An antibody against this tail fiber assembly protein from Enterobacteriaceae has to satisfy several kinds of chemistry at once. The site combines helices, strands and loops, and it places aromatic and aliphatic side chains, which favor burial, beside charges and backbone groups that need polar partners once water is displaced.

The target sequence is: MVNIKNFTPGNPKTPEQLELANKHRVLFLFSEDGQEWYEAQKQFAADTIKFSYDSDGVIRSISRDVSALWPVNMSVAEVADTTANREWISAAAGGLMVRTL

The starting antibody Fv has these heavy and light variable domains: VH: QVQLVQSGAEVKKPGSSVKVSCKASGGTFKLYGFSWVRQAPGQGLEWMGGIILLLDLTNYAQKFQGRVTITADESTSTAYMELSSLRSEDTAVYYCARSRVFQEPDEPEDDTDRNIWGQGTTVTVSS VL: QSALTQPASVSASPGQSITISCTGTSSDIGGYSTVSWYQQHPGKAPKLLIFDDSKRPSGVSHRFSGSKSGNTASLTISGLQAEDEADYYCASTLGITRTVFGTGTKVTVL

A model of the two together, with the target as the first chain:
Amino acid sequence: MVNIKNFTPGNPKTPEQLELANKHRVLFLFSEDGQEWYEAQKQFAADTIKFSYDSDGVIRSISRDVSALWPVNMSVAEVADTTANREWISAAAGGLMVRTL
Amino acid sequence: QVQLVQSGAEVKKPGSSVKVSCKASGGTFKLYGFSWVRQAPGQGLEWMGGIILLLDLTNYAQKFQGRVTITADESTSTAYMELSSLRSEDTAVYYCARSRVFQEPDEPEDDTDRNIWGQGTTVTVSS
Amino acid sequence: QSALTQPASVSASPGQSITISCTGTSSDIGGYSTVSWYQQHPGKAPKLLIFDDSKRPSGVSHRFSGSKSGNTASLTISGLQAEDEADYYCASTLGITRTVFGTGTKVTVL
């Protein structure tokens, strides 16, 4: 299961990223270990539940579509889409799972 | 039969450290969260901290921040809690508790083991 | 991190129902927090009775029920039995890890 820690805003690092920033005024996020968010999305499986969480373990967003997340100052992980995993995520997120899935 | 087996009772001097172990038998160790909870004689339960292995996420109660370290060793299925700079008021029974967090796709749902506790470890701090 | 407030003791006769309150702030009981309840007999480790505010694990009697409203969670024990004489703790978990226990309630079966 993918778990990528602590995305924060940063400057574009490649010519492709710089071009995107200039043309579309997009912001970039980089993980603690230096992964860029749009590239990092490719690691996540299509049929999993993705969620963002803060340093206190509070779940702030949930989606089956990883591109729907914008993890500013957050970590992102995935879990198998099972009943037990849906239940604990929903409980930890104050029912957010029911509205987004 | 799933159990958490904790290390034996300890008698410590003020200013020293203690490291309590909690060995899990049964289940896939990395799928769980572990909490450490203490209980002073005649007192209530007090959460010290917890760890979620798959997320590499560890949180501590503010009261213990800087004195407590919670770790886990997946190869031995053992969680640890180390409390430093011991004082007489740290005399308590220290419990580990395991909670199910993650489910694998092919794992049957079973909540008879949703939350289990170790037998407790008595730590006595005296001069 | 103040403990959640519970009554120190509650007593009733066999067959009666009791309710134990657990009160915190809105940040303790509401929002992203869930409430669990634990039973502890003397000299033994706690046992989970209720998780996620109102759910019972397999093997826990239907006589135990949990609820949450506003800043207060409640545990109800119906059909009180002698073996229900124990200490009871609520706990609030923020997200997936950070937990605060209540002050505990001693239940006496008369």

Residues are numbered sequentially along each chain. All structures and changes in binding described here are computational predictions, and none has been checked by experiment.

In the starting model, heavy CDR-H2 lies against target Asn3, Lys5, Phe51 and Tyr53, while CDR-H3 reaches the region from Val79 to Trp88. Light CDR-L3 meets the target loop containing Asp56, Gly57 and Val58. Each design is made from the current lead, the best design so far, and compared with it.

The first design, heavy Leu55Phe in CDR-H2, ranks far worse. The original leucine packs against target Phe51 and Tyr53, and its backbone hydrogen-bonds to target Asn3, Lys5 and Tyr53. With phenylalanine, no reliable pose emerges. A rigid ring may not fit where the backbone is so closely held.

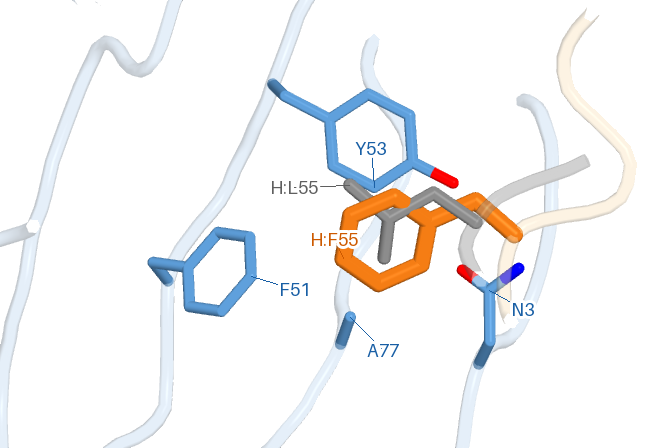
Heavy Leu55Phe near target Asn3, Phe51, Tyr53 and Ala77, with the old side chain gray, the new one orange and target residues blue. These views use one predicted model apiece and draw its polar contacts as dashes; the description keeps to bonds found in a majority of the models.

Light Arg98Ser, in CDR-L3, is predicted to impair binding. Arginine packs against target Asp56 and forms a salt bridge with it, whereas the short, neutral serine hardly reaches it. Heavy Asn59 also moves its hydrogen bond from the backbone of target Ser55 to that of Asp56. Losing the charge pair is the likeliest cost.

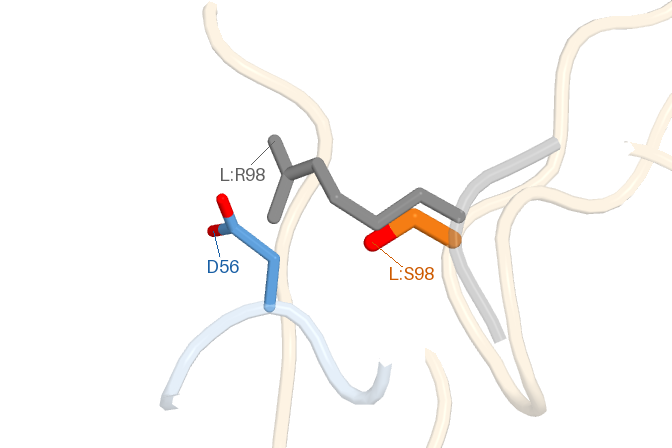
Light Arg98Ser beside target Asp56.

With heavy Asp56Tyr in CDR-H2, predicted binding is weaker. Both residues make a backbone hydrogen bond to target Lys5, but neighboring heavy Leu55 loses its backbone bond to target Tyr53 while gaining packing on Asn3. The bulky ring may disturb the loop's alignment.

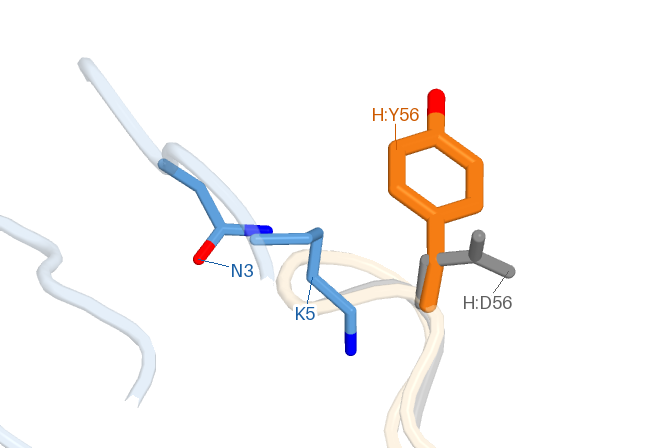
Heavy Asp56Tyr with target Asn3 and Lys5.

Light Tyr32Ile, in CDR-L1, ranks better and becomes the current lead. Tyrosine rests on target Val58 and Ala93, and isoleucine packs against Gly94 instead. Because glycine has no side chain, a compact aliphatic group may settle against the backbone there more comfortably than a large ring.

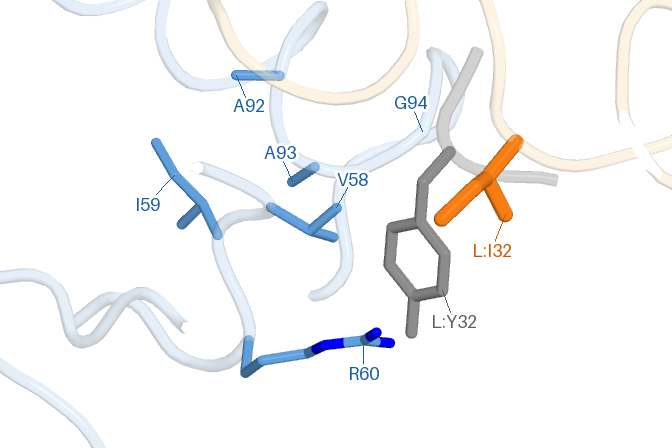
Light Tyr32Ile among target Val58, Ala93, Gly94 and their neighbors.

Predicted binding is essentially unchanged by light Asp52Ser in CDR-L2. Aspartate and serine both merely graze target Ala91, so neither appears to contribute much. The mutation is not kept.

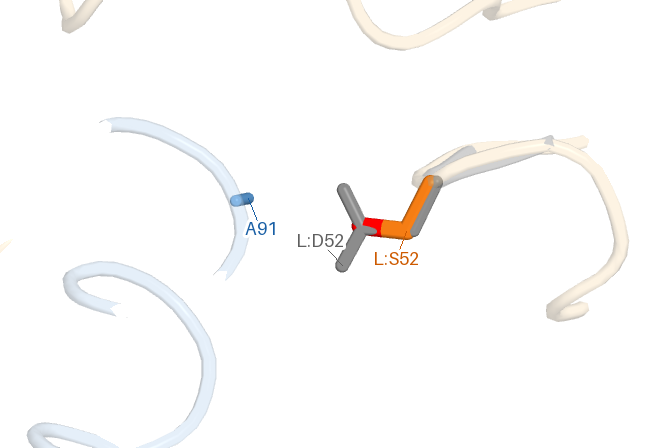
Light Asp52Ser near target Ala91.

Heavy Asp56Pro and Leu57Val, made together in CDR-H2, rank far worse. In the lead, heavy Asp56 bonds through its backbone to target Lys5, and heavy Leu57 only brushes target Lys5, Ser55 and Gly57. The double mutant has no dependable pose. Proline lacks an amide hydrogen and restricts the backbone, which could disrupt this loop, but its effect cannot be separated from that of valine.

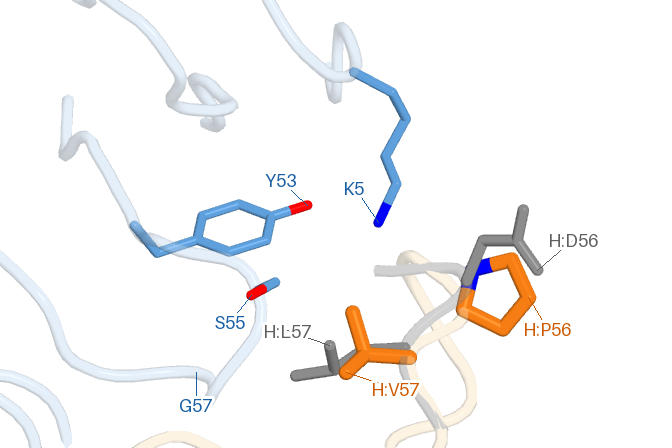
Heavy Asp56Pro and Leu57Val laid onto the earlier pose, near target Lys5, Tyr53, Ser55 and Gly57.

Heavy Leu55Met is predicted to impair binding severely. Methionine keeps all three backbone partners and packs on target Phe51 as well as Tyr53, yet the overall pose shifts. Heavy Asn59 loses its bond to target Ser55, heavy Phe102 trades target Met1 for Ile89, and contacts appear with target Arg99 and Leu101. The local contacts do not explain so large a penalty, though leucine's branched shape may help set the docking geometry.

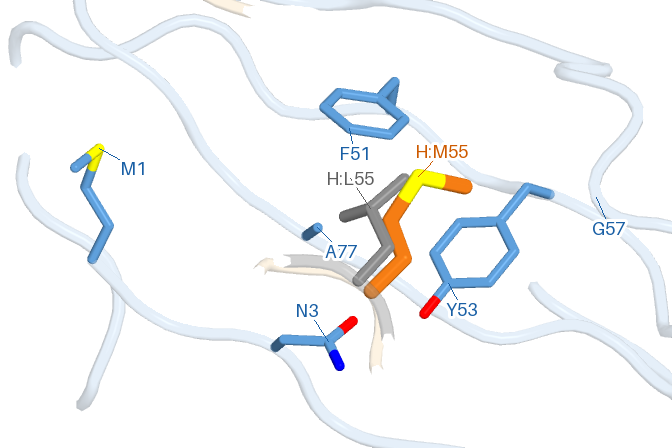
Heavy Leu55Met with target Asn3, Phe51, Tyr53 and nearby residues.

The combination of heavy Leu31Asn and light Ile96Leu ranks better, and both mutations pass into the current lead. Heavy position 31, in CDR-H1, has no consistent target contact before or after. In CDR-L3, light Leu96 retains the backbone-to-backbone hydrogen bond with target Gly57 and the packing on Trp88, and adds Ala92. Heavy Leu55 also gains contact with target Phe51. Moving the side-chain branch outward may suit the helix surface, although neither mutation is tested alone.

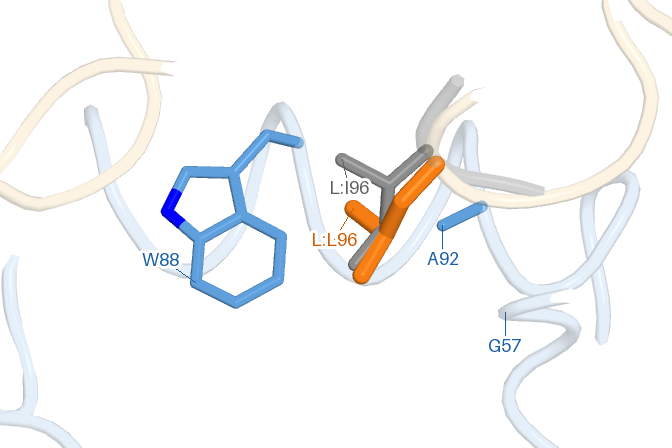
Light Ile96Leu with target Gly57, Trp88 and Ala92.

Restoring tyrosine through light Ile32Tyr gives weaker predicted binding. In this lead, isoleucine only skims target Val58, Arg60, Ala91 and Gly94, while tyrosine packs on Ala93 and Gly94. The result agrees with the earlier preference for isoleucine, although the contacts do not account for it: the residue that packs more ranks lower.

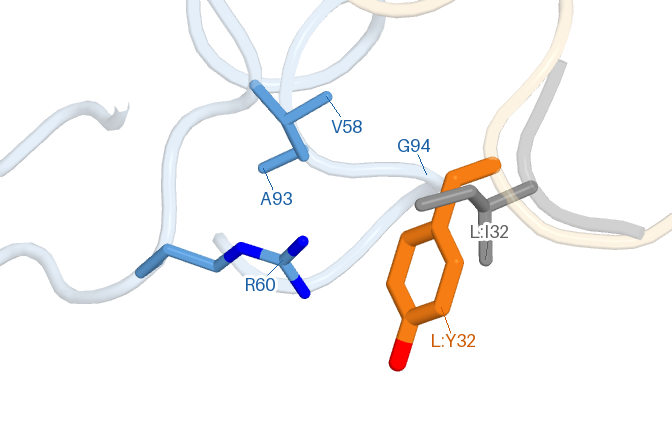
Light Ile32Tyr near target Val58, Arg60, Ala93 and Gly94.

Light Leu96Tyr together with light Arg98His ranks far worse. The lead uses these CDR-L3 positions to hold target Gly57, Trp88 and Ala92 and to pair with target Asp56, and the new design cannot be placed with confidence. Tyrosine may crowd the helix and histidine may fail to replace the salt bridge, but this pair cannot apportion the loss.

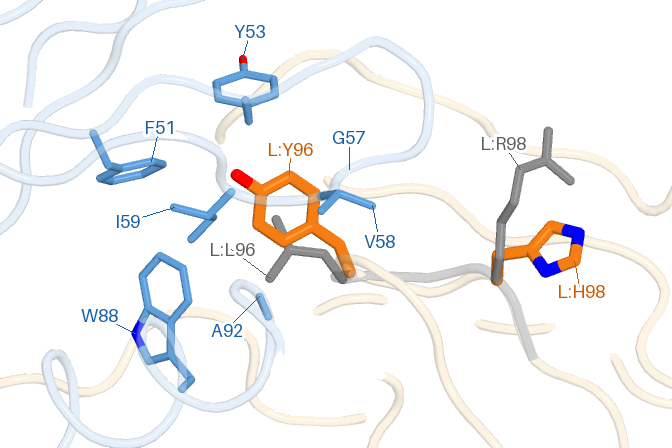
Light Leu96Tyr and Arg98His laid onto the earlier pose, near target Gly57, Val58, Trp88 and Ala92.

Light Asp53Val, in CDR-L2, ranks about level with the lead and is set aside. Neither side chain maintains a target contact. Nearby light Phe51 gains packing against target Glu87 without evident benefit.

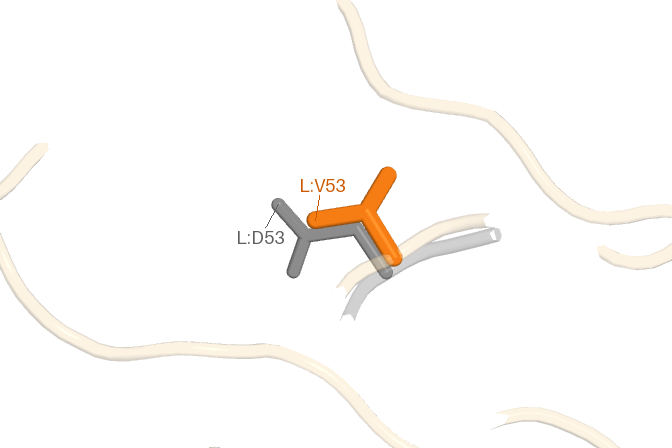
Light Asp53Val, with no target residue close enough to be drawn.

Heavy Gln103Phe in CDR-H3 likewise leaves predicted binding about the same. Phenylalanine gives up glutamine's hydrogen bond to target Thr82, keeps the Ala84 contact and the backbone bond to Asn85, and adds packing on Asn85 and Trp88. Target Glu87 loses salt bridges with heavy Arg114 and light Lys55, along with an unfavorable approach to light Asp52. Gains and losses plausibly cancel, and glutamine stays.

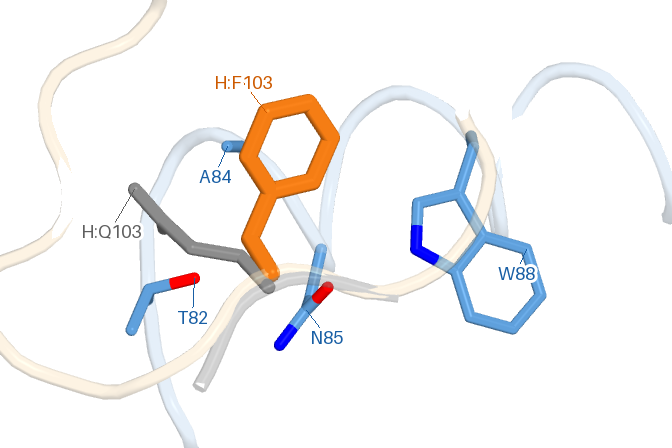
Heavy Gln103Phe with target Thr82, Ala84, Asn85 and Trp88.

Predicted binding is far weaker with heavy Leu55Asp. Leucine's packing and backbone bonds give way to a model with no trustworthy pose. A carboxylate is costly to remove from water, and the rings of target Phe51 and Tyr53 would offer little compensation.

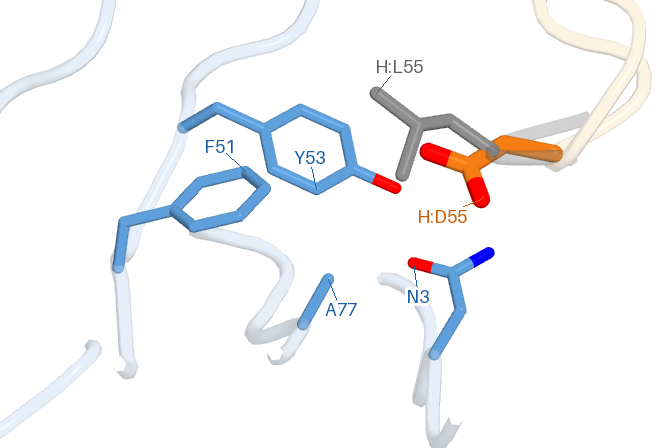
Heavy Leu55Asp laid onto the earlier pose, near target Asn3, Phe51, Tyr53 and Ala77.

Heavy Val101Ser, in CDR-H3, is predicted to improve binding and joins the current lead. Valine packs on target Trp88 and hydrogen-bonds to it through the backbone, while serine makes only slight contact. However, heavy Ile52 and Arg100 now pack on Trp88, and heavy Phe102 gains target Asn85. Target Glu87 loses both its salt bridge with light Lys55 and its closeness to the like-charged light Asp52. The smaller residue seems to let other side chains close around the tryptophan.

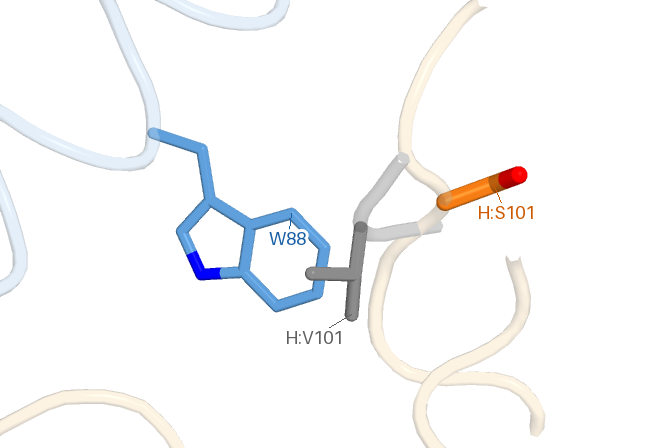
Heavy Val101Ser beside target Trp88.

On its own, light Arg98His ranks far worse. Where arginine packs and pairs with target Asp56, histidine yields no convincing pose. It is shorter and mostly uncharged at neutral pH, so this result and the serine result both suggest a need for reach and positive charge. Histidine could also have sufficed to spoil the earlier pairing with light Leu96Tyr.

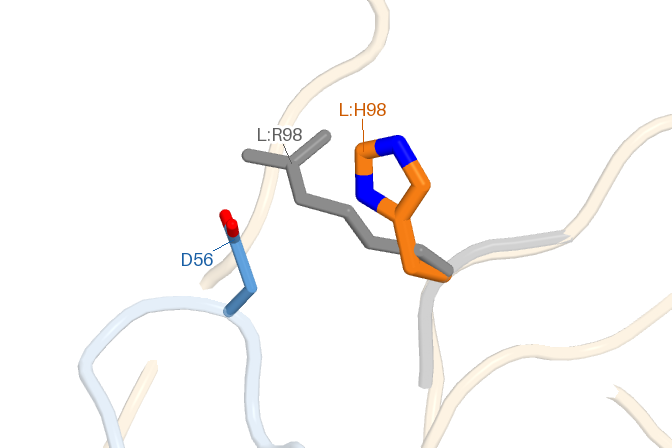
Light Arg98His laid onto the earlier pose, beside target Asp56.

Combining heavy Phe102Tyr with light Ile32Tyr is predicted to impair binding greatly. In CDR-H3, tyrosine keeps target Val79 and Asn85 but exchanges Trp88 and Ile89 for Met1. Light Tyr32 contacts target Val58 and Ala93 in place of Gly94. Heavy Arg100 also leaves Trp88 and heavy Gln103 leaves Thr82, although heavy Ser101 and light Leu96 gain some packing. The added hydroxyl at heavy 102 may be unwelcome in a nonpolar niche, but light Ile32Tyr has already proved unfavorable alone and probably shares the cost.

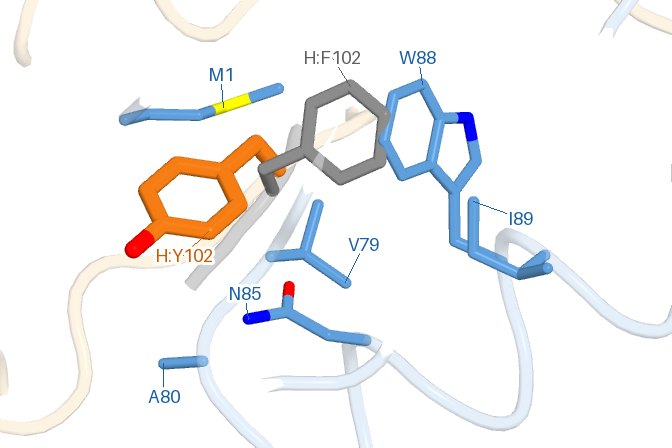
Heavy Phe102Tyr among target Met1, Val79, Asn85, Trp88 and Ile89.

Heavy Leu55Gly ranks far worse, with no credible pose. Glycine could in principle make leucine's backbone bonds, but it offers no side chain to target Phe51 and Tyr53 and makes the loop more flexible. Since phenylalanine, methionine and aspartate also fare badly, the position appears to need a particular shape as well as nonpolar character.

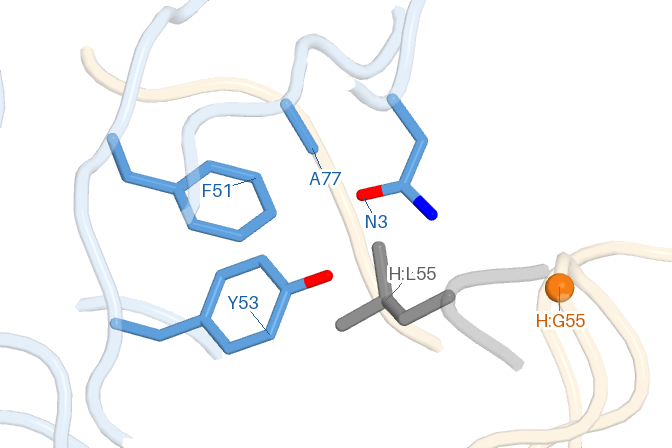
Heavy Leu55Gly laid onto the earlier pose, near target Asn3, Phe51, Tyr53 and Ala77.

Heavy Gln103Glu makes no appreciable difference to predicted binding and is not adopted. Glutamate preserves the hydrogen bond and packing with target Thr82 and the backbone bond to Asn85, losing only the Ala84 contact. That backbone bond is common to glutamine, glutamate and phenylalanine, which may explain the position's tolerance.

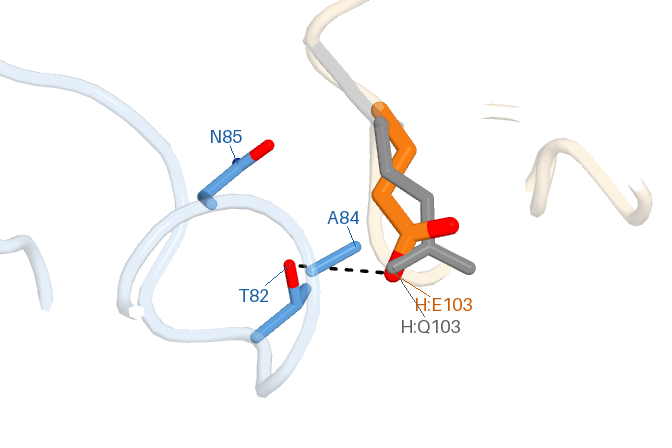
Heavy Gln103Glu with target Thr82, Ala84 and Asn85.

The best design overall carries heavy Leu31Asn and Val101Ser with light Tyr32Ile and Ile96Leu. It ranks far better than the starting antibody, and its interface is predicted with confidence.

Its sequences are: VH: QVQLVQSGAEVKKPGSSVKVSCKASGGTFKNYGFSWVRQAPGQGLEWMGGIILLLDLTNYAQKFQGRVTITADESTSTAYMELSSLRSEDTAVYYCARSRSFQEPDEPEDDTDRNIWGQGTTVTVSS VL: QSALTQPASVSASPGQSITISCTGTSSDIGGISTVSWYQQHPGKAPKLLIFDDSKRPSGVSHRFSGSKSGNTASLTISGLQAEDEADYYCASTLGLTRTVFGTGTKVTVL

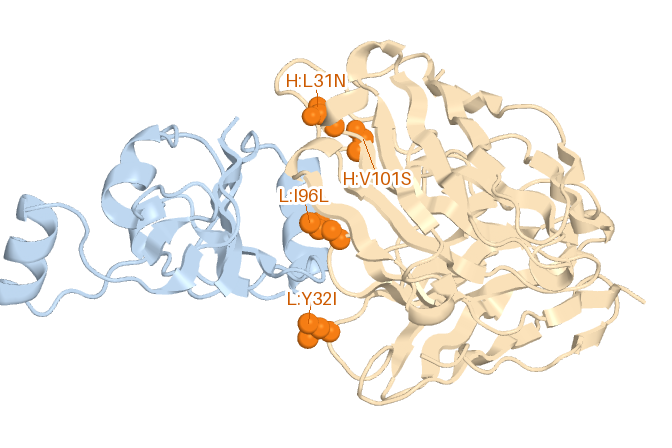
The whole final complex, with the target pale blue, the antibody pale orange and side chains that differ from the start as orange spheres.

The predictions favor a binder that holds this target in three places. Against target Phe51 and Tyr53, they favor leucine at heavy 55, with its backbone bonded to target Asn3, Lys5 and Tyr53 and with aspartate retained at heavy 56. At the loop bearing target Asp56 and Gly57, they favor the long, positive arginine at light 98 and a backbone hydrogen bond from an aliphatic residue at light 96. Around target Trp88, they favor packing shared among heavy Ile52, Arg100 and Phe102 and light Leu96, with a small serine at heavy 101 apparently leaving room.

At the edge, isoleucine is preferred to tyrosine at light 32, while heavy 103 and light 52 and 53 tolerate the substitutions tried. The changes to avoid, according to these models, are replacing heavy Leu55, removing the charge at light 98 and placing tyrosine at heavy 56. Proline at heavy 56, valine at heavy 57 and tyrosine at heavy 102 or light 96 also warrant caution, although each is seen only alongside another mutation.